A binder for this site on the Arm DNA-binding domain-containing protein from Bacteroidales has to match two kinds of chemistry at once. Nonpolar side chains on the target's strands and helices offer surface to bury, while nearby backbone groups and a charged lysine need either water or polar partners. All structures and binding effects described here are computational predictions, and none comes from experiment.

Target sequence: MDNLAGWQLFIIHCQLSIKSIVMDERLDFNENWNGKLNCQCFTTIRLHNPIKNCVGAIKQIYLKDRYKGDAKIMHVSRITLDQINLPMAKLDSGLLPDELRAKLRELYKSHRPNWNTQTLDFLVLEYLKDSKESRLF

Starting minibinder, 76 residues: MTIEELKSEARSLIRELERKAGREKVDYLIALLIHVNQQEQRAKEAGEDNEEAREEAKAAIEWIIDKAKQELEAAQ

Predicted starting complex, target first:
Amino acid sequence: MDNLAGWQLFIIHCQLSIKSIVMDERLDFNENWNGKLNCQCFTTIRLHNPIKNCVGAIKQIYLKDRYKGDAKIMHVSRITLDQINLPMAKLDSGLLPDELRAKLRELYKSHRPNWNTQTLDFLVLEYLKDSKESRLF
Amino acid sequence: MTIEELKSEARSLIRELERKAGREKVDYLIALLIHVNQQEQRAKEAGEDNEEAREEAKAAIEWIIDKAKQELEAAQ
Repeated sequence: MDNLAGWQLFIIHCQLSIKSIVMDERLDFNENWNGKLNCQCFTTIRLHNPIKNCVGAIKQIYLKDRYKGDAKIMHVSRITLDQINLPMAKLDSGLLPDELRAKLRELYKSHRPNWNTQTLDFLVLEYLKDSKESRLF
Repeated sequence: MTIEELKSEARSLIRELERKAGREKVDYLIALLIHVNQQEQRAKEAGEDNEEAREEAKAAIEWIIDKAKQELEAAQ
């Protein structure tokens, strides 16, 4: 019966899938641009990844390996660098659009993207833990 | 328009969109407005509530209004 090799491959696949899920649940920030991670709701711009960047996904927010809280992705919009406008750039980073574009090009330089075709995900997130200020709308 | 008038318009559009298309269509617009409000408060606390900051807040609220209008058109 040839099932022993199948069992071993299935077990390895499950272990790799579990490890991948755990790593995908973190959303890491190197800087707290515009102080946004101290707000109940904030944005981030990432390389397009429709598996990880899904509405409803819960992310563990880390700033320089310091845990900040769990946040839910409320919105995903697929954009290009050119579609970054003034409100997006100022809310996300406090920068002008061209300054933010330059930072994103440098941040993802090692991926060697073709910026004529590379898309990004504009994410809107909300921390799961409520605060009195966040309830004022 | 003033910032307060723009916020009032944004809230009115969001309420209409929620009624026509459901809560999940508006949750992110509400989140963006909360973010704008908190960034305004942070600017005030830092002594940076100047004409430029107010114009940036207006632009952000106008952008939220435009998104709400687009969603309302899609819902028809």

The binder meets the target mainly through its second and third helices. Each mutant is compared with the reference, meaning the best design so far, which is initially the starting sequence.

The first mutant combines R11P in helix 1 with Y28Q and L33Q in helix 2. In the reference, R11 and L33 rest against target F137, and Y28 covers target M74 and H75. In the model, these changes render the binder far less sticky toward the target. No reliable bound arrangement emerges. Proline may disrupt helix 1 and the glutamines give up nonpolar surface, but their effects cannot be separated.

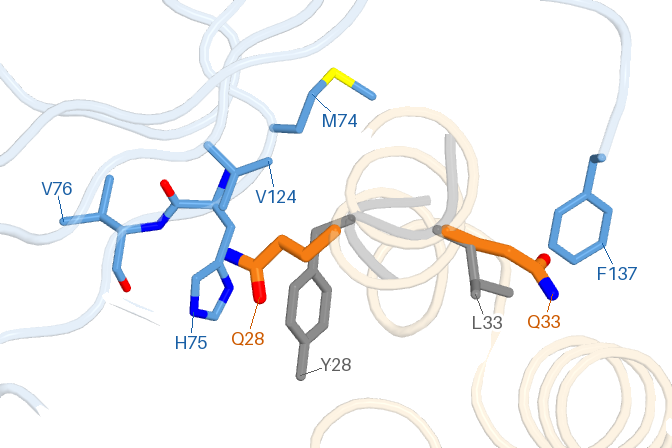
Y28Q and L33Q laid onto the reference pose near target M74, H75 and F137, with old side chains gray, new ones orange and target residues blue. Each close-up shows one of several predicted models, with close polar atoms joined by dashes; some don't hold up in repeat predictions, and the text doesn't count them.

A59W enlarges a helix 3 residue that only grazes target P87. Computationally, the binder carrying it binds unfavorably compared with the reference. The tryptophan does reach target L86, so the contacts alone do not explain the loss. The large ring may be awkward to accommodate at this edge of the interface.

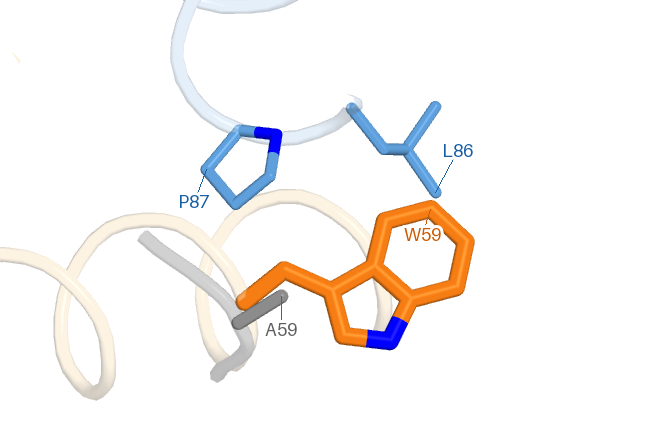
A59W beside target L86 and P87.

R42V shortens a helix 2 side chain that lies against G35 in a target loop. The model suggests that this leaves affinity lower than before. V42 makes no lasting contact with the target. Elsewhere, binder Q39 gains a hydrogen bond to target N34, and binder L33 leaves target F137. Valine is probably too short to reach the loop, and its branching also suits a helix poorly.

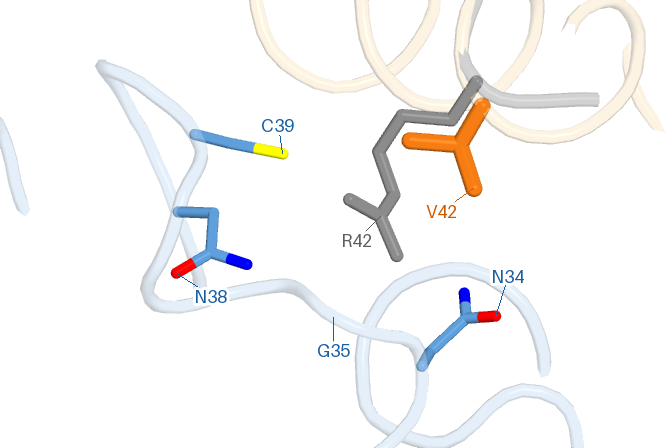
R42V with target N34, G35, N38 and C39.

R11L, I34H and W63H alter one position in each helix. R11 touches target F137, I34 touches target C41 and S134, and W63 sits among target P87, M88 and F122. Introduce all three and what you get is a steep decline in predicted binding. The binder can no longer be placed with confidence. Smaller or more polar side chains at two nonpolar contacts are a plausible cause, though no single change can be blamed.

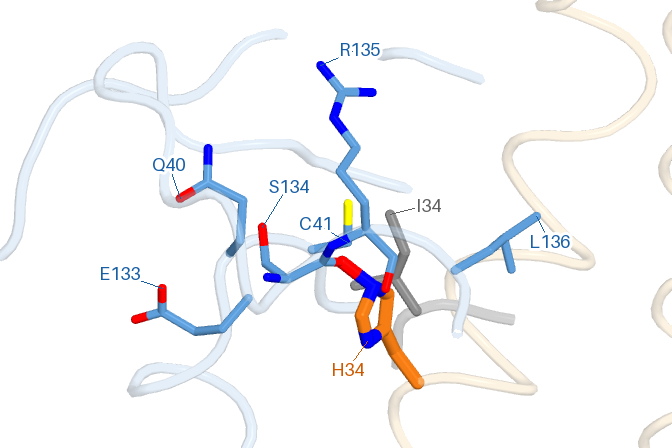
I34H near target Q40, C41 and the stretch from E133 to L136.

L32S puts a small hydroxyl side chain in helix 2, where leucine meets V124 on a target strand. The predicted verdict is a large loss. The model finds no dependable way to dock this mutant. Because the change stands alone, it points to L32 as a key residue, probably because leucine fills a nonpolar space against V124 that serine is too short and polar to occupy.

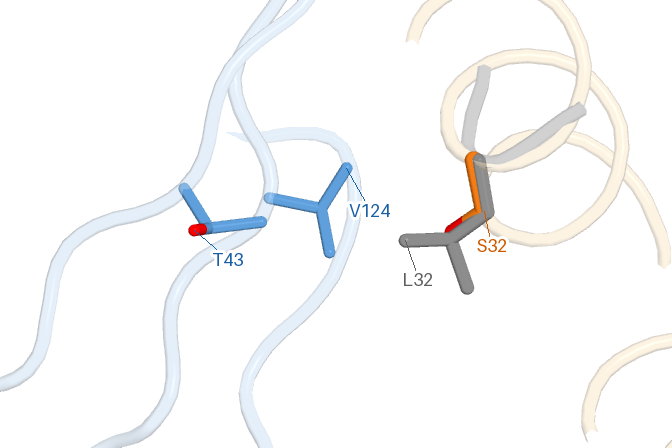
L32S with target T43 and V124.

E56D removes one methylene from a helix 3 glutamate that lies against target K90 and forms a salt bridge with it. With this change, the modelled complex seems more tightly bound. D56 keeps both interactions, and binder E52, a helical turn away, now forms a salt bridge to the same lysine. The shorter side chain may hold K90 where both carboxylates can reach it. E56D is carried forward in the new reference.

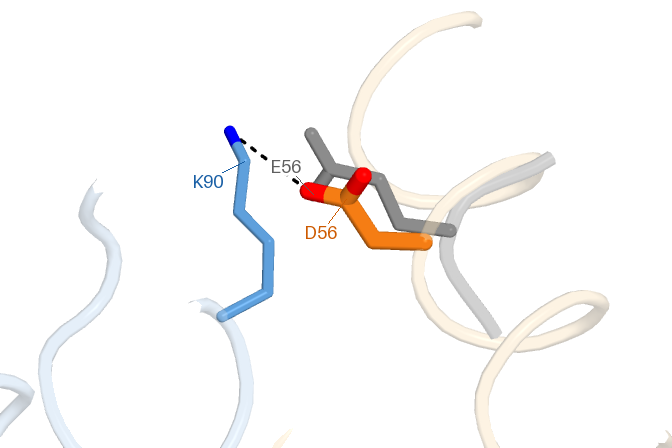
E56D beside target K90.

The next mutant carries Q39M, R42Y and D56Y. In the reference, Q39 and R42 both hydrogen-bond to the backbone of target N34, R42 also touches target G35, and D56 pairs with target K90. The changes are predicted to make the binder much less sticky. No trustworthy pose remains from which to read contacts. Methionine cannot replace the amide's hydrogen bonding and tyrosine lacks aspartate's charge, so two polar attachments may be failing together.

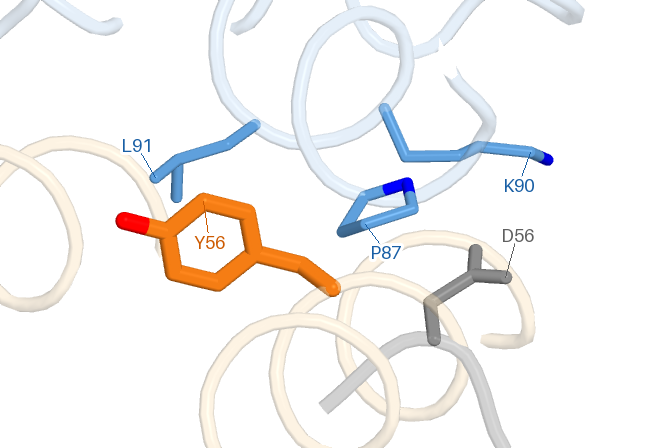
D56Y laid onto the reference pose near target P87, K90 and L91.

R42S trims the arginine that reaches target N34 and G35. Computationally, this mutant compares unfavorably with the reference. S42 has no persistent target contact, and a new hydrogen bond from binder Q39 to the backbone of target L91 apparently does not compensate. As with valine, the simplest reading is that a short side chain cannot span the gap to the loop.

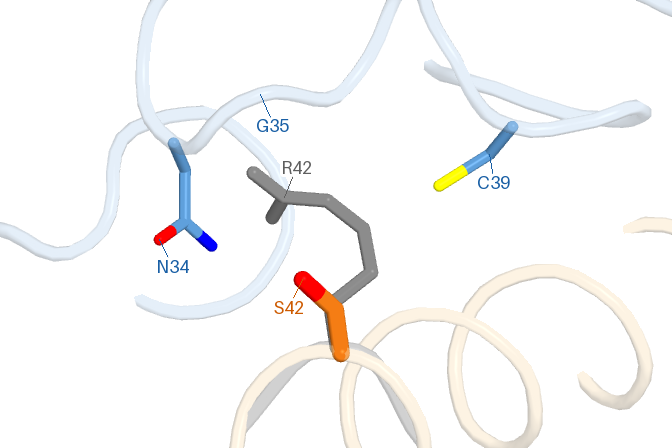
R42S with target N34, G35 and C39.

Y28W enlarges the aromatic ring that covers target M74 and H75. The model suggests that affinity stays about where it was. W28 covers the same two residues, so this strand surface appears to accept either ring, and the extra area finds no new partner. The reference keeps tyrosine.

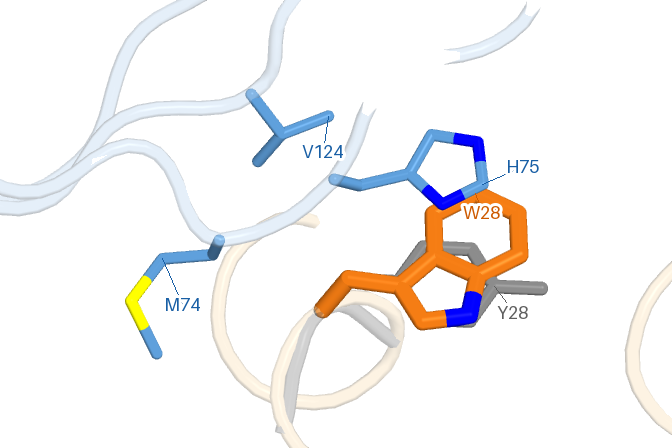
Y28W near target M74, H75 and V124.

Q39K places a positive charge in helix 2 where a neutral amide hydrogen-bonds to the backbone of target N34. Introduce it and the result is a sharp decline in computed binding. K39 keeps the backbone bond and even adds packing and further hydrogen bonding with N34. Binder R42, however, lets go of target N34 and G35 and settles against target N38. The lysine may push the like-charged arginine off the loop, although the contacts do not fully account for so large a loss. A residue can gain interactions while the design as a whole suffers.

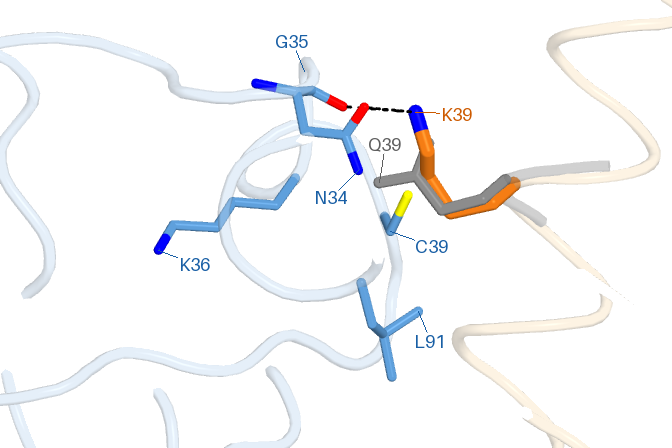
Q39K among target N34, G35, K36, C39 and L91.

A31E, Q39L and W63M come together. A31 sits against target C41, Q39 bonds to the backbone of target N34, and W63 occupies the patch around target P87, M88 and F122. With these changes, the predicted complex seems far more loosely bound. The binder shifts, and none of the new side chains holds a steady contact. Binder I34, H35 and V36 also part from target C41, C39 and L91, respectively. A bulky charge in alanine's place, a missing hydrogen bond and a lost ring could each contribute.

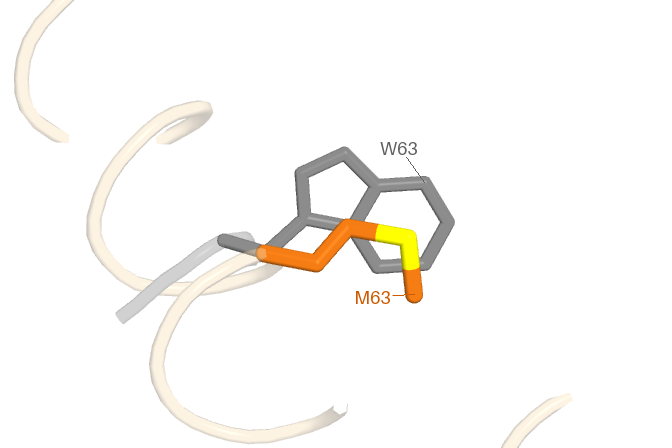
W63M with the old binder laid onto the new pose, and no target residue near enough to draw.

Y28S, I34F and R42T all fall in helix 2. The original residues touch target M74 and H75, target C41, and target N34 and G35, in that order. The computed verdict is a large loss. S28 retains only H75, T42 has no stable partner, and binder V36 loses target L91. F34 spreads over target Q40, C41 and L136. The two shortened side chains may outweigh whatever that ring adds, but the effect of phenylalanine alone is unknown.

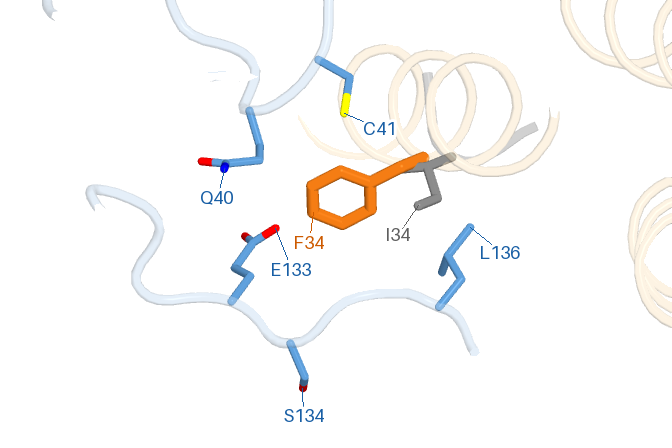
I34F near target Q40, C41, S134 and L136.

Another helix 2 mutant combines K25A, Y28W and N37S. Neither K25 nor N37 is in regular contact with the target, while Y28 lies over target M74 and H75. In the model, the combination renders the binder stickier. A25 and S37 also stay clear of the target, and W28 has the same partners as tyrosine, so the contacts do not explain the gain. Since Y28W alone makes little difference, one or both of the other changes probably matter, perhaps by stabilizing the helix or by acting together with the tryptophan. All three are carried forward alongside E56D.

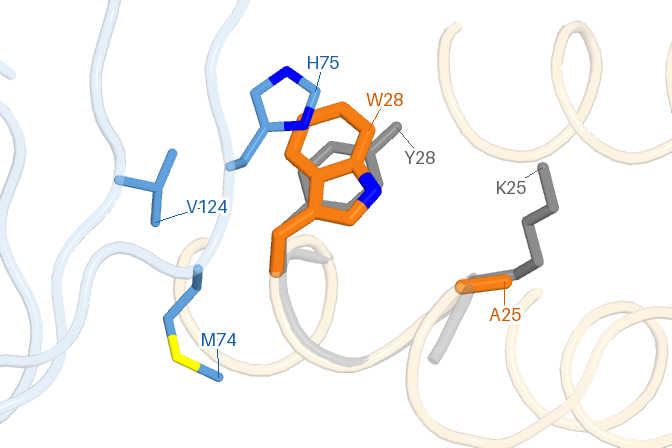
Y28W and K25A with target M74, H75 and V124.

W28H, I34E and H35Y are made on this new reference. W28 covers target M74 and H75, and I34 touches target C41. H35 nestles among target K36, C39, C41, F42 and L91, hydrogen-bonding to the backbones of C41 and L91. Computationally, the mutant binds less favorably than the reference. H28 loses M74, while E34 still touches C41. Y35 keeps histidine's neighbors and adds target T43, but drops the bond to C41. Histidine's two ring nitrogens may bridge the backbone groups better than one hydroxyl can, though the other changes could equally explain the decline.

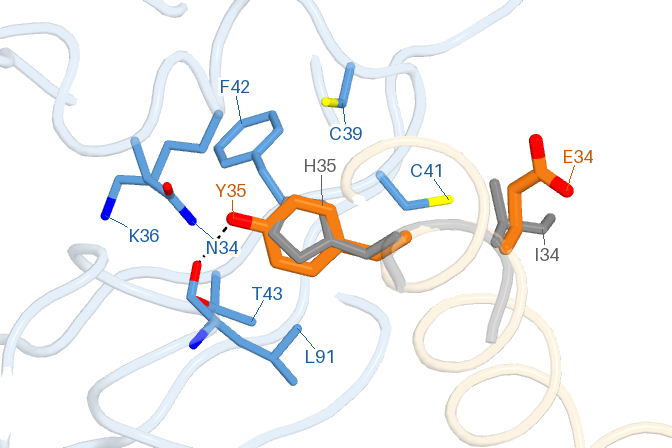
H35Y and I34E among target K36, C39, C41, F42, T43 and L91.

L32M, I34N and W63L alter three nonpolar contacts. L32 meets target V124, I34 meets target C41, and W63 spans target P87, M88, L91 and F122. The model suggests that affinity ends up far lower than before. M32 reaches F122 as well as V124, but N34 only brushes C41 and L63 keeps only P87. Binder A59 gains contact with target P87, while binder V36 and A60 both leave target L91 and binder R42 loses its bond to target N34. Leucine may be too small to hold this nonpolar cluster together, although the mutant does not isolate that change.

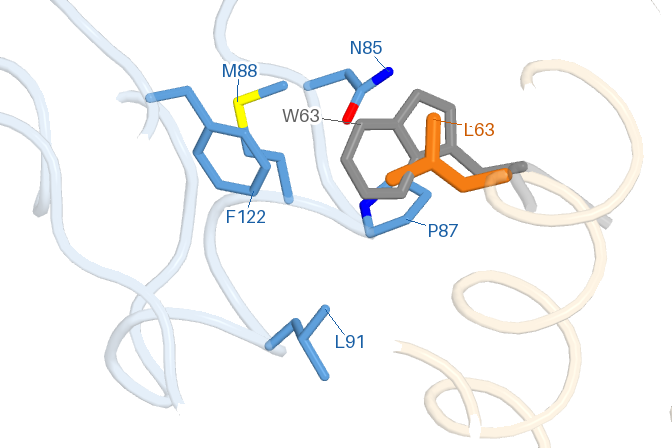
W63L near target P87, M88, L91 and F122.

R42M puts a long, uncharged side chain in place of the arginine that touches target G35 and bonds to the backbone of target N34. With this change, the modelled complex seems about as tightly bound, and the reference keeps arginine. M42 gives up the hydrogen bond but still lies against G35. Set beside valine and serine, this suggests that reach matters more here than charge or hydrogen bonding.

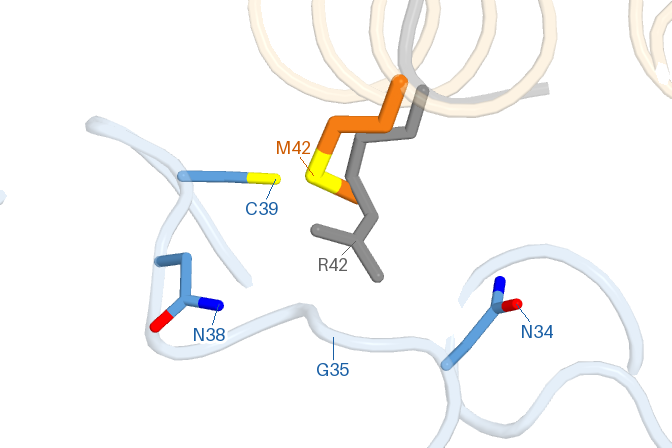
R42M with target N34, G35, N38 and C39.

The best design overall carries K25A, Y28W, N37S and E56D. It is predicted to bind far better than the start, and its interface is modelled with confidence.

Final sequence: MTIEELKSEARSLIRELERKAGREAVDWLIALLIHVSQQEQRAKEAGEDNEEAREDAKAAIEWIIDKAKQELEAAQ

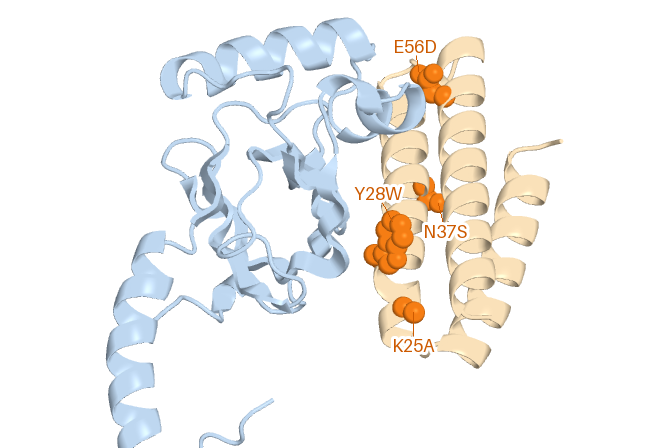
The whole final complex, with the target pale blue, the binder pale orange and the side chains that differ from the start as orange spheres.

The predictions favor a binder that keeps the target's nonpolar surface covered. The clearest case is binder L32 against target V124, where a small polar side chain is very costly. Binder W63 spans target P87, M88, L91 and F122, with binder V36 and A60 also meeting L91. Binder A31 and I34 cover target C41, and either tyrosine or tryptophan at binder position 28 suits target M74 and H75. Every mutant that replaces A31, I34 or W63, or shrinks position 28, fares worse, though always in the company of other changes.

Among the polar contacts, the predictions favor a short acid at binder position 56, sharing target K90 with binder E52. The best design also keeps binder H35, Q38 and Q39 hydrogen-bonded to the target backbone, although Q38 is untested and H35 is never changed alone. Binder position 42 does best with a long side chain, arginine or methionine, that reaches target G35. The binder changes that the predictions most directly advise against are serine at 32, lysine at 39, short side chains at 42 and tryptophan at 59.